The target is a DUF190 domain-containing protein.

Target sequence: MKGTLIAFTVPTGKDRVRASAFAKAFYGQETSSHHGKYRYRRHGLMDDIPYNKLIRGVIIIQTDDVKQVTEFLEQHSAEYHVRVVELTETDREVMRLPVE

Starting minibinder: GREEIRRIFRDLYELLVRRGGVSEEEALEFLRGIAEMALDKAEEARMMGMSRREVEMAVVRFLKEARARIEEQVREEERERRRRSQ

Backbone model:
Amino acid sequence: MKGTLIAFTVPTGKDRVRASAFAKAFYGQETSSHHGKYRYRRHGLMDDIPYNKLIRGVIIIQTDDVKQVTEFLEQHSAEYHVRVVELTETDREVMRLPVE
Amino acid sequence: GREEIRRIFRDLYELLVRRGGVSEEEALEFLRGIAEMALDKAEEARMMGMSRREVEMAVVRFLKEARARIEEQVREEERERRRRSQ
């Protein structure tokens, strides 16, 4: 089964605030009260997209989702590269895809 | 604007402390997390090239949604407390 690897960076330089803001927009973020009685999740793009994060700035997704992700990256002035890859069994498990 | 942001945080604090059964210290810690999210939203909007007014509107919209979601949780907790007392 084929998928797509995306390697990306955000041109933030040493601006950690911008880098953090991008990451939270991309992956989402949460806060909770003591003991977790109350919580709030700020929704991220990748909450809607099956993915396997390999390392910082490198993810595997389904090819049908590539356009949505690259458009988001472009809107945030990120640089990226895409490669078609074979999905491993682990990729399919993490992404909750049918096992072959 | 700024007045609406202050009002939303005041509403959330009272909601958590007076109805939510949260200590003042815990409420402030939780709301610090919400404030950090609002700042991150503002910075994201600036990264996307939004004007100062558009950035402010995005933050207000975010905070209004957060208030609604947290109020839902407080109401659910209130219902659970009533069920446990029956």
């Amino acid at each position: 089964m084929k998928g797509t690897l995306i390697a990306f960076t955000v041109p933030t330089g040493k601006d950690r605030v911008r880098a953090s803001a991008f990451a939270k927009a991309f992956y989402g973020q949460e806060t909770s009260s003591h003991h977790g009685k109350y919580r709030y999740r700020r929704h991220g793009l990748m909450d809607d997209i099956p993915y396997n994060k390999l390392i910082r700035g490198v993810i595997i997704i389904q090819t049908d989702d590539v356009k949505q992700v690259t458009e988001f990256l472009e809107q945030h002035s990120a640089e990226y590269h895409v490669r078609v890859v074979e999905l491993t069994e682990t990729d399919r498990e993490v992404m909750r895809l049918p096992v072959e | 604007g700024r007045e609406e942001i202050r009002r939303i945080f005041r509403d959330l604090y009272e909601l958590l402390v007076r109805r939510g059964g949260v200590s003042e210290e815990e409420a402030l810690e939780f709301l610090r997390g919400i404030a950090e999210m609002a700042l991150d939203k503002a910075e994201e909007a600036r990264m996307m090239g939004m004007s100062r007014r558009e950035v402010e509107m995005a933050v207000v919209r975010f905070l209004k949604e957060a208030r609604a979601r947290i109020e839902e949780q407080v109401r659910e907790e209130e219902r659970e407390r009533r069920r446990r007392s029956q």

All structures and binding effects described here come from calculation rather than experiment.

What does Phe30Trp do in the binder's second helix?

Result: It is predicted to weaken binding greatly. Phe30 lies against target Thr31, Ser32, Ser33, Tyr38 and Arg39. Tryptophan keeps Thr31, reaches Tyr40 and hydrogen-bonds to the Tyr38 backbone, but gives up the other packing. Binder Glu26 also loses its hydrogen bonds to target Ser33 and His34, suggesting that the larger ring fits poorly.

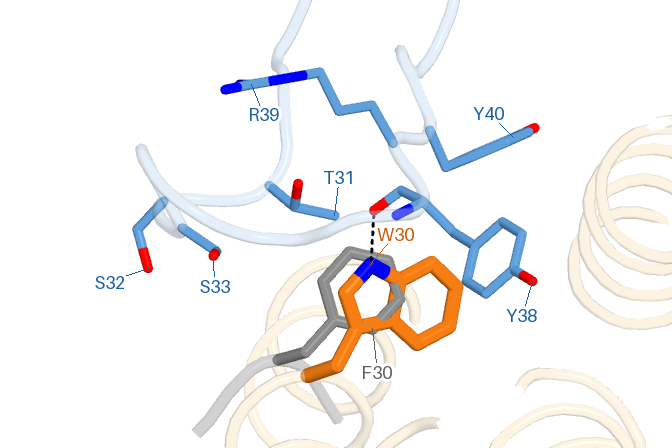
Phe30Trp beside target Thr31, Ser33, Tyr38 and Tyr40, with the old side chain gray, the new one orange and target residues blue. Here and below, any dashes link polar atoms that lie close in one sampled model; the text goes by what most predictions agree on, which may be fewer bonds.

What about Phe30Tyr, with Glu65Asp in helix 3?

Result: This mutant is expected to be a weaker binder. Asp65 gains a hydrogen bond to target Tyr40, but Tyr30 loses target Arg39, and binder Glu26 loses its bond to target Ser33. The added hydroxyl may fit badly, though neither mutation is isolated.

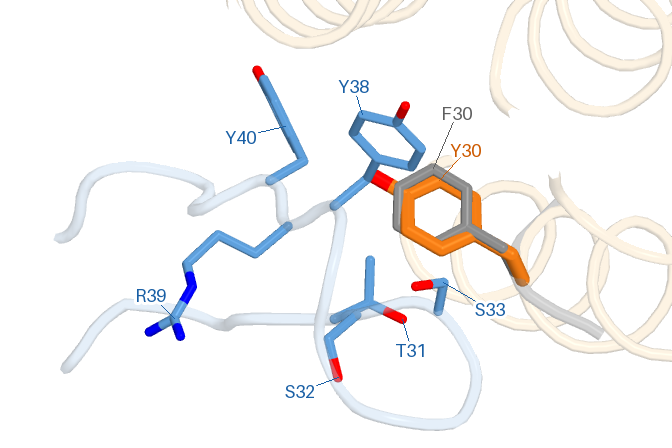
Phe30Tyr with target Thr31, Ser32, Ser33, Tyr38 and Arg39.

How does Glu43Ile in helix 2 fare?

Result: The calculation favors it, and it becomes the baseline. Glu43 forms a salt bridge with target Arg18 but sits near the like-charged Asp15. Isoleucine keeps the packing on target Val17, Arg18 and Ala21. Shedding the repulsion and covering this patch with hydrocarbon probably outweighs the lost bridge.

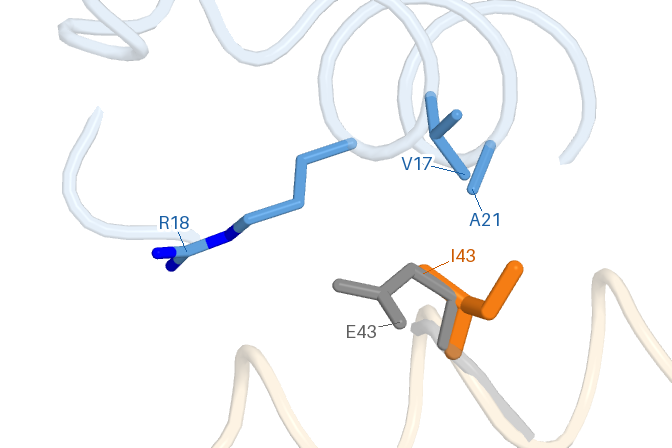
Glu43Ile with target Val17, Arg18 and Ala21.

What follows from the neighboring Glu44Asp?

Result: Predicted binding is about the same, so the baseline stands. The shorter acid still touches target Ala25 and hydrogen-bonds to His76. It loses the salt bridge to target Arg42, which therefore seems dispensable.

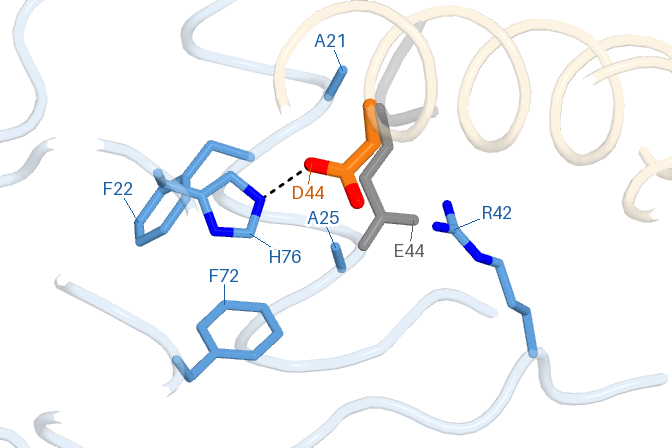
Glu44Asp with target Ala25, Arg42 and His76.

What happens with Met48Arg, further along helix 2?

Result: It is predicted to destabilize the complex severely. Methionine rests on target Gln75 and His76, whereas arginine finds no lasting contact. Binder Glu44 also lets go of target Ala25 and His76. A flexible nonpolar side chain may anchor this end better than a charged one.

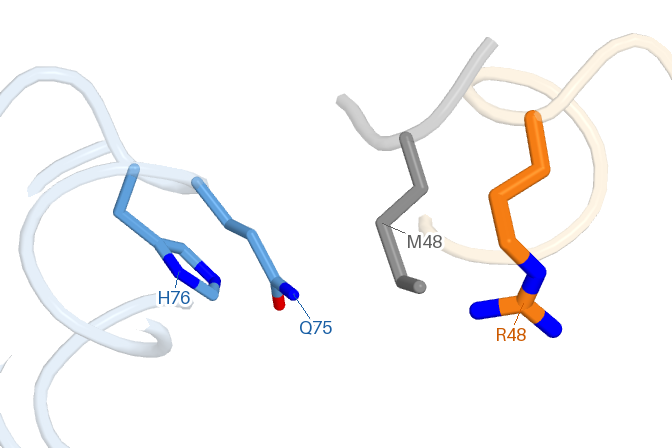
Met48Arg with target Gln75 and His76.

How does Phe62Leu in helix 3 compare?

Result: The mutant is predicted to bind better and is carried forward. Phenylalanine touches target Tyr40 and Arg42, leucine only Arg42. However, binder Glu65 now packs against and hydrogen-bonds to Tyr40, and binder Lys41 meets Arg42. The smaller side chain may let its neighbors settle closer.

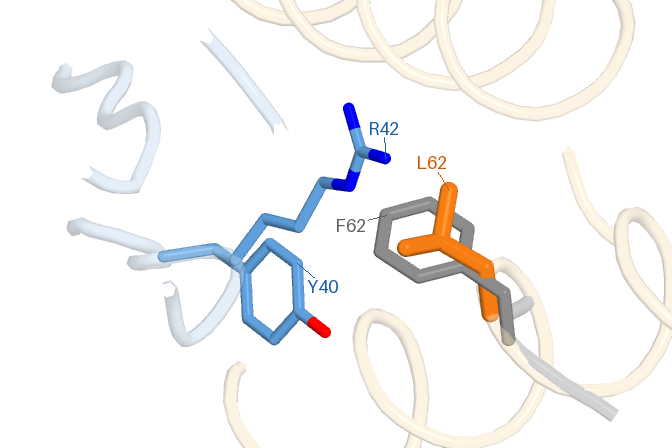
Phe62Leu with target Tyr40 and Arg42.

What do Glu65Asp and Gln73Asp do together in helix 3?

Result: The calculation shows no clear preference, and neither is kept. Asp65 preserves the packing and hydrogen bond with target Tyr40. Asp73 stays on target Tyr38 but loses the bond to the Arg39 backbone, at no evident cost to the pair.

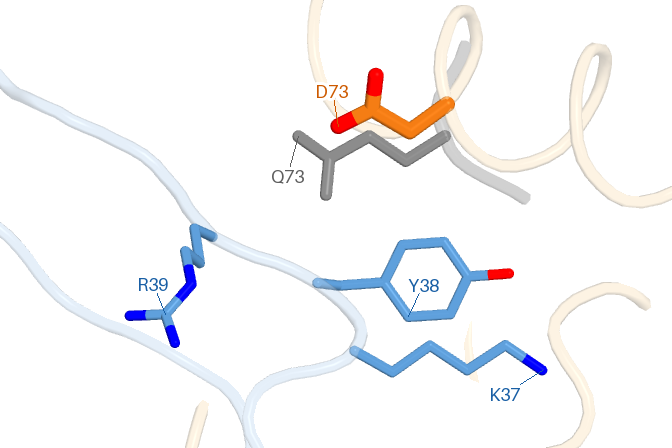
Gln73Asp with target Lys37, Tyr38 and Arg39.

And Lys41Met in helix 2, with Gln73Asn?

Result: The pair is disfavored by the calculation. Met41 still touches target Arg42 and removes a like-charge pairing, while Asn73 keeps target Tyr38 but loses the Arg39 backbone bond. The previous mutant tolerated losing that bond, so the contacts offer no clear explanation.

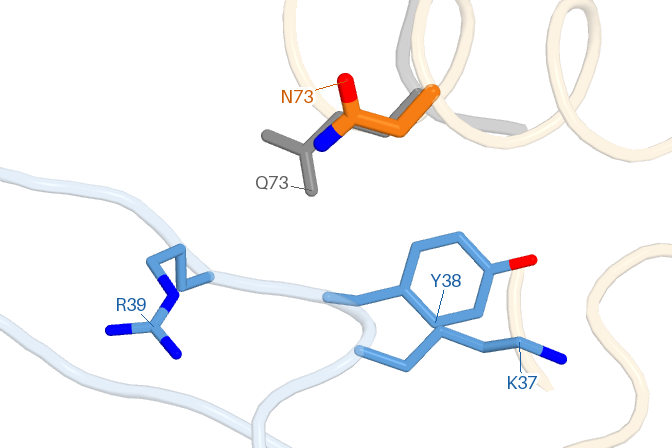
Gln73Asn with target Lys37, Tyr38 and Arg39.

What is the effect of Glu65Val?

Result: Predicted binding hardly changes, and Glu65 stays. Valine packs on target Tyr40 without a hydrogen bond, and binder Phe30 regains a contact with target Tyr38. Nonpolar contact appears to serve equally well here.

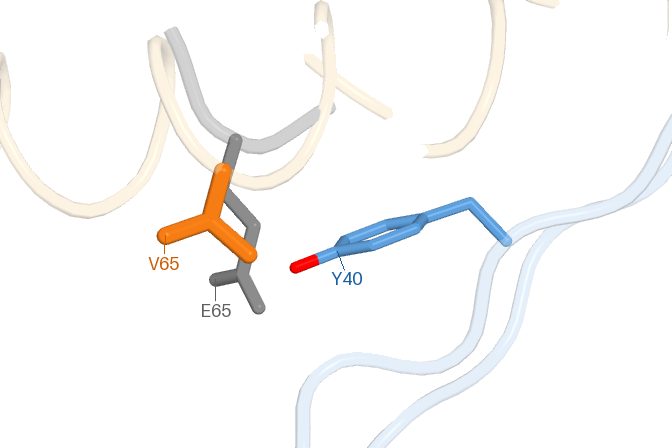
Glu65Val with target Tyr40.

How does the complex respond to Ile70Arg in helix 3?

Result: Binding is predicted to weaken. Isoleucine only grazes target Tyr38 and Arg39, while arginine packs against Tyr38. Despite some new packing elsewhere, binder Gly20 loses its backbone bond to Tyr38, and binder Glu65 leaves target Tyr40. The longer side chain may disturb how these tyrosines are held.

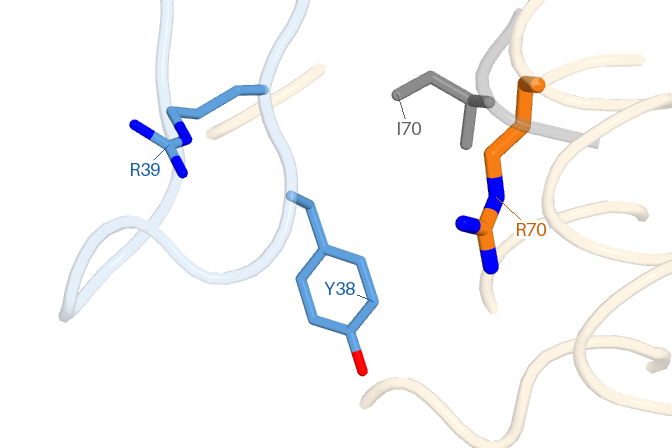
Ile70Arg with target Tyr38 and Arg39.

What about Glu36Asp in helix 2, with Arg69His in helix 3?

Result: The mutant is expected to bind about as well as the baseline, which is retained. Asp36 drops a marginal contact with target Gln29. His69 keeps the packing on target Tyr40 and bonds to the Arg39 backbone, perhaps offsetting binder Glu65's departure from Tyr40.

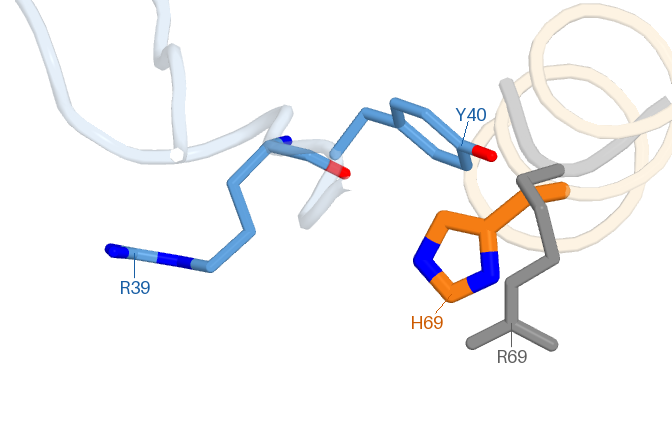
Arg69His with target Arg39 and Tyr40.

How do Leu62Asp and Arg69Gln fare as a pair?

Result: They are predicted to destabilize the complex. Asp62 replaces packing on target Arg42 with a salt bridge, and Gln69 bonds to the target Arg41 backbone. But binder Ile43 leaves target Arg18 and Ala21, and binder Glu44 loses its bond to target His76. The new polar contacts may come at the expense of helix 2's fit.

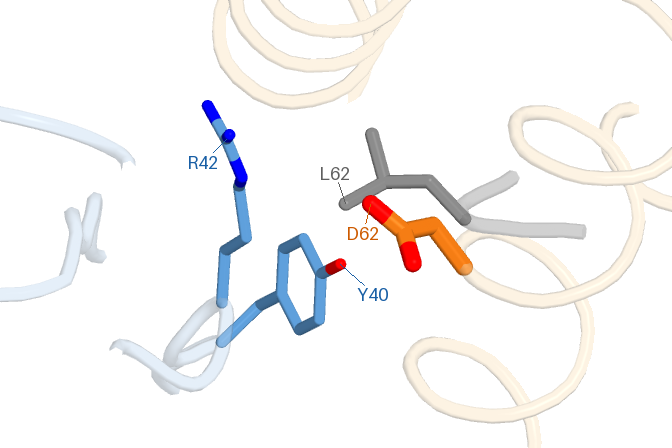
Leu62Asp with target Tyr40 and Arg42.

And Leu62Asp alone?

Result: It is expected to be a much weaker binder. Aspartate now makes no salt bridge and only brushes target Tyr40, while binder Ile43 again leaves target Arg18 and Ala21. Position 62 seems to need a nonpolar side chain, and Gln69 apparently softened the loss in the previous mutant.

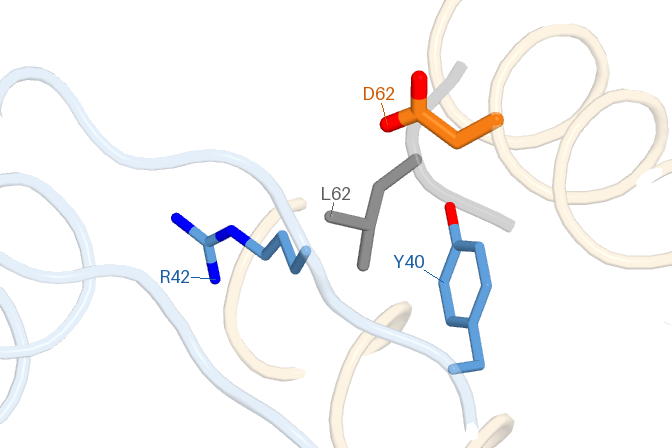
Leu62Asp with target Tyr40 and Arg42.

What comes of Leu16Met in helix 1, with Ile70Tyr?

Result: This mutant is predicted to bind worse. Tyr70 packs on target Tyr38, but Met16 loses leucine's contact with that ring. Binder Gly20's backbone bond to Tyr38 disappears, as with Ile70Arg. Bulk at position 70 may be responsible, though Met16 could also contribute.

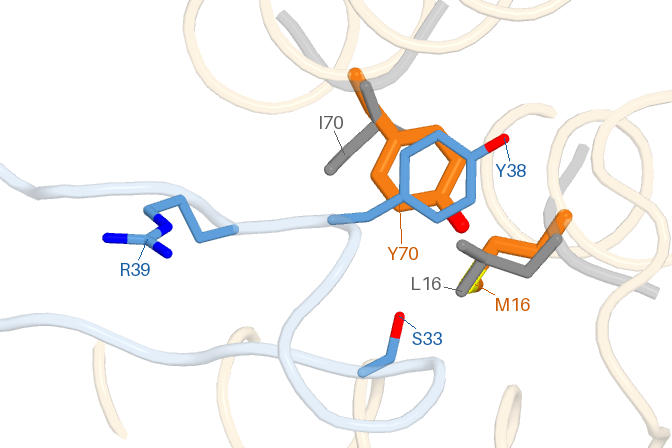
Ile70Tyr and Leu16Met with target Ser33, Tyr38 and Arg39.

What do Val22Leu, in the loop after helix 1, and Met37Ile, in helix 2, do?

Result: Together they are predicted to strengthen binding, and both join the baseline. Each keeps its target partners: Tyr38 for Leu22, and Gln29, Glu30, Thr31, Tyr40 and Arg42 for Ile37. Binder Gly20 adds a backbone bond to target Lys37, and binder Phe30 and Asp40 gain packing on target Tyr38 and Gln29, respectively. A snugger nonpolar fit is plausible, but neither mutation can be credited alone.

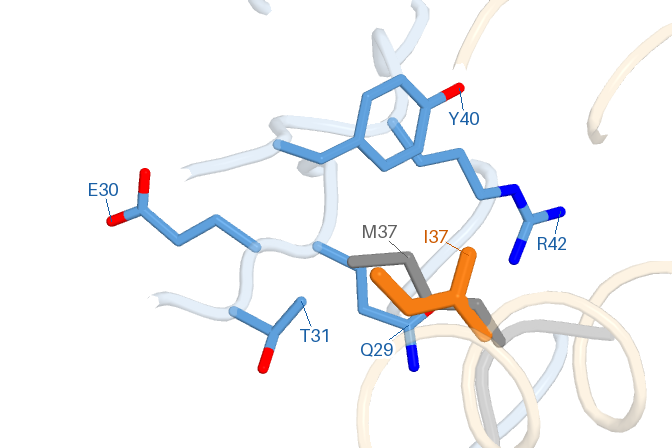
Met37Ile with target Gln29, Glu30, Thr31, Tyr40 and Arg42.

How does Arg69Ala with Gln73Glu compare?

Result: The predicted effect is neutral, and the baseline stays. Glu73 reproduces glutamine's contacts with target Tyr38 and Arg39, including the backbone bond. Ala69 hardly reaches target Tyr40, and binder Glu65 leaves it too, suggesting that these contacts add little.

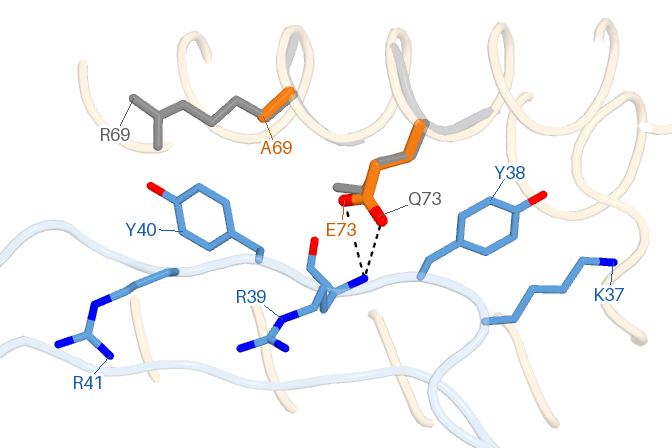
Gln73Glu and Arg69Ala with target Tyr38, Arg39 and Tyr40.

What does Gly20Lys do in the loop after helix 1?

Result: The calculation rates it level with the baseline, so it is not adopted. Glycine's backbone bonds to target Lys37 and Tyr38 vanish, and lysine only skims Lys37. Binder Gly21 takes over a bond to Lys37 and binder Leu22 reaches target Ser33, so the loop seems able to compensate.

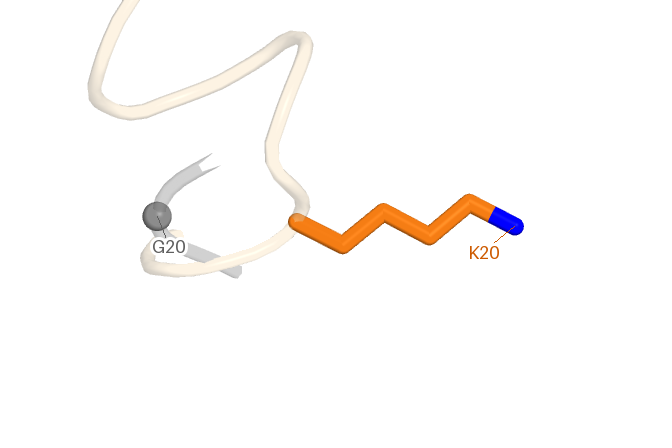
Gly20Lys, with the old binder laid onto the new pose and no target residue close enough to draw.

The best design carries Val22Leu, Met37Ile, Glu43Ile and Phe62Leu, and is predicted to bind far better than the starting minibinder.

Final sequence: GREEIRRIFRDLYELLVRRGGLSEEEALEFLRGIAEIALDKAIEARMMGMSRREVEMAVVRLLKEARARIEEQVREEERERRRRSQ

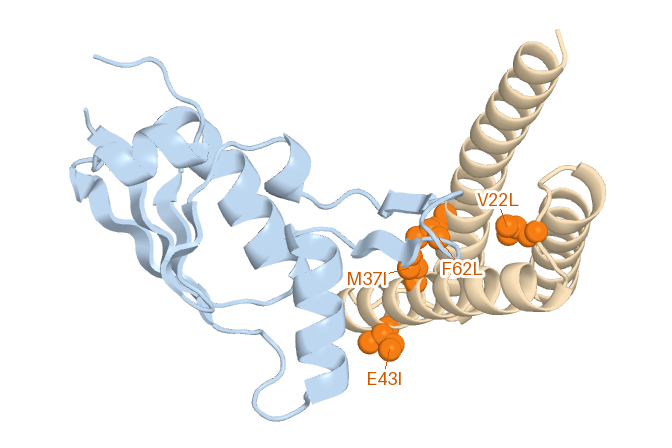
The whole final complex, with the target pale blue, the binder pale orange and side chains that differ from the start as orange spheres.

What does this target want from a binder?

The predictions favor well-fitted nonpolar side chains, chiefly along helix 2. Binder Phe30 and Ile37, joined by the untested Ile34, cover the target's strands around Thr31 and Tyr40. Binder Ile43 suits the target's helical patch at Val17, Arg18 and Ala21, Met48 rests on target His76, and Leu62 is preferred to phenylalanine beside target Arg42. Binder Leu16 and Leu22 flank target Tyr38.

Among the binder's polar residues, Asp40 pairs with target Lys24 but is untested, and either acid at position 44 bonds to target His76. Binder positions 20, 36, 65, 69 and 73 each accept at least one substitution with little predicted change.

The calculations argue against tryptophan and probably tyrosine at binder position 30, arginine at 48, aspartate at 62, and arginine or possibly other bulky residues at 70. They do not favor a new salt bridge or hydrogen bond when it comes with a loss of established packing.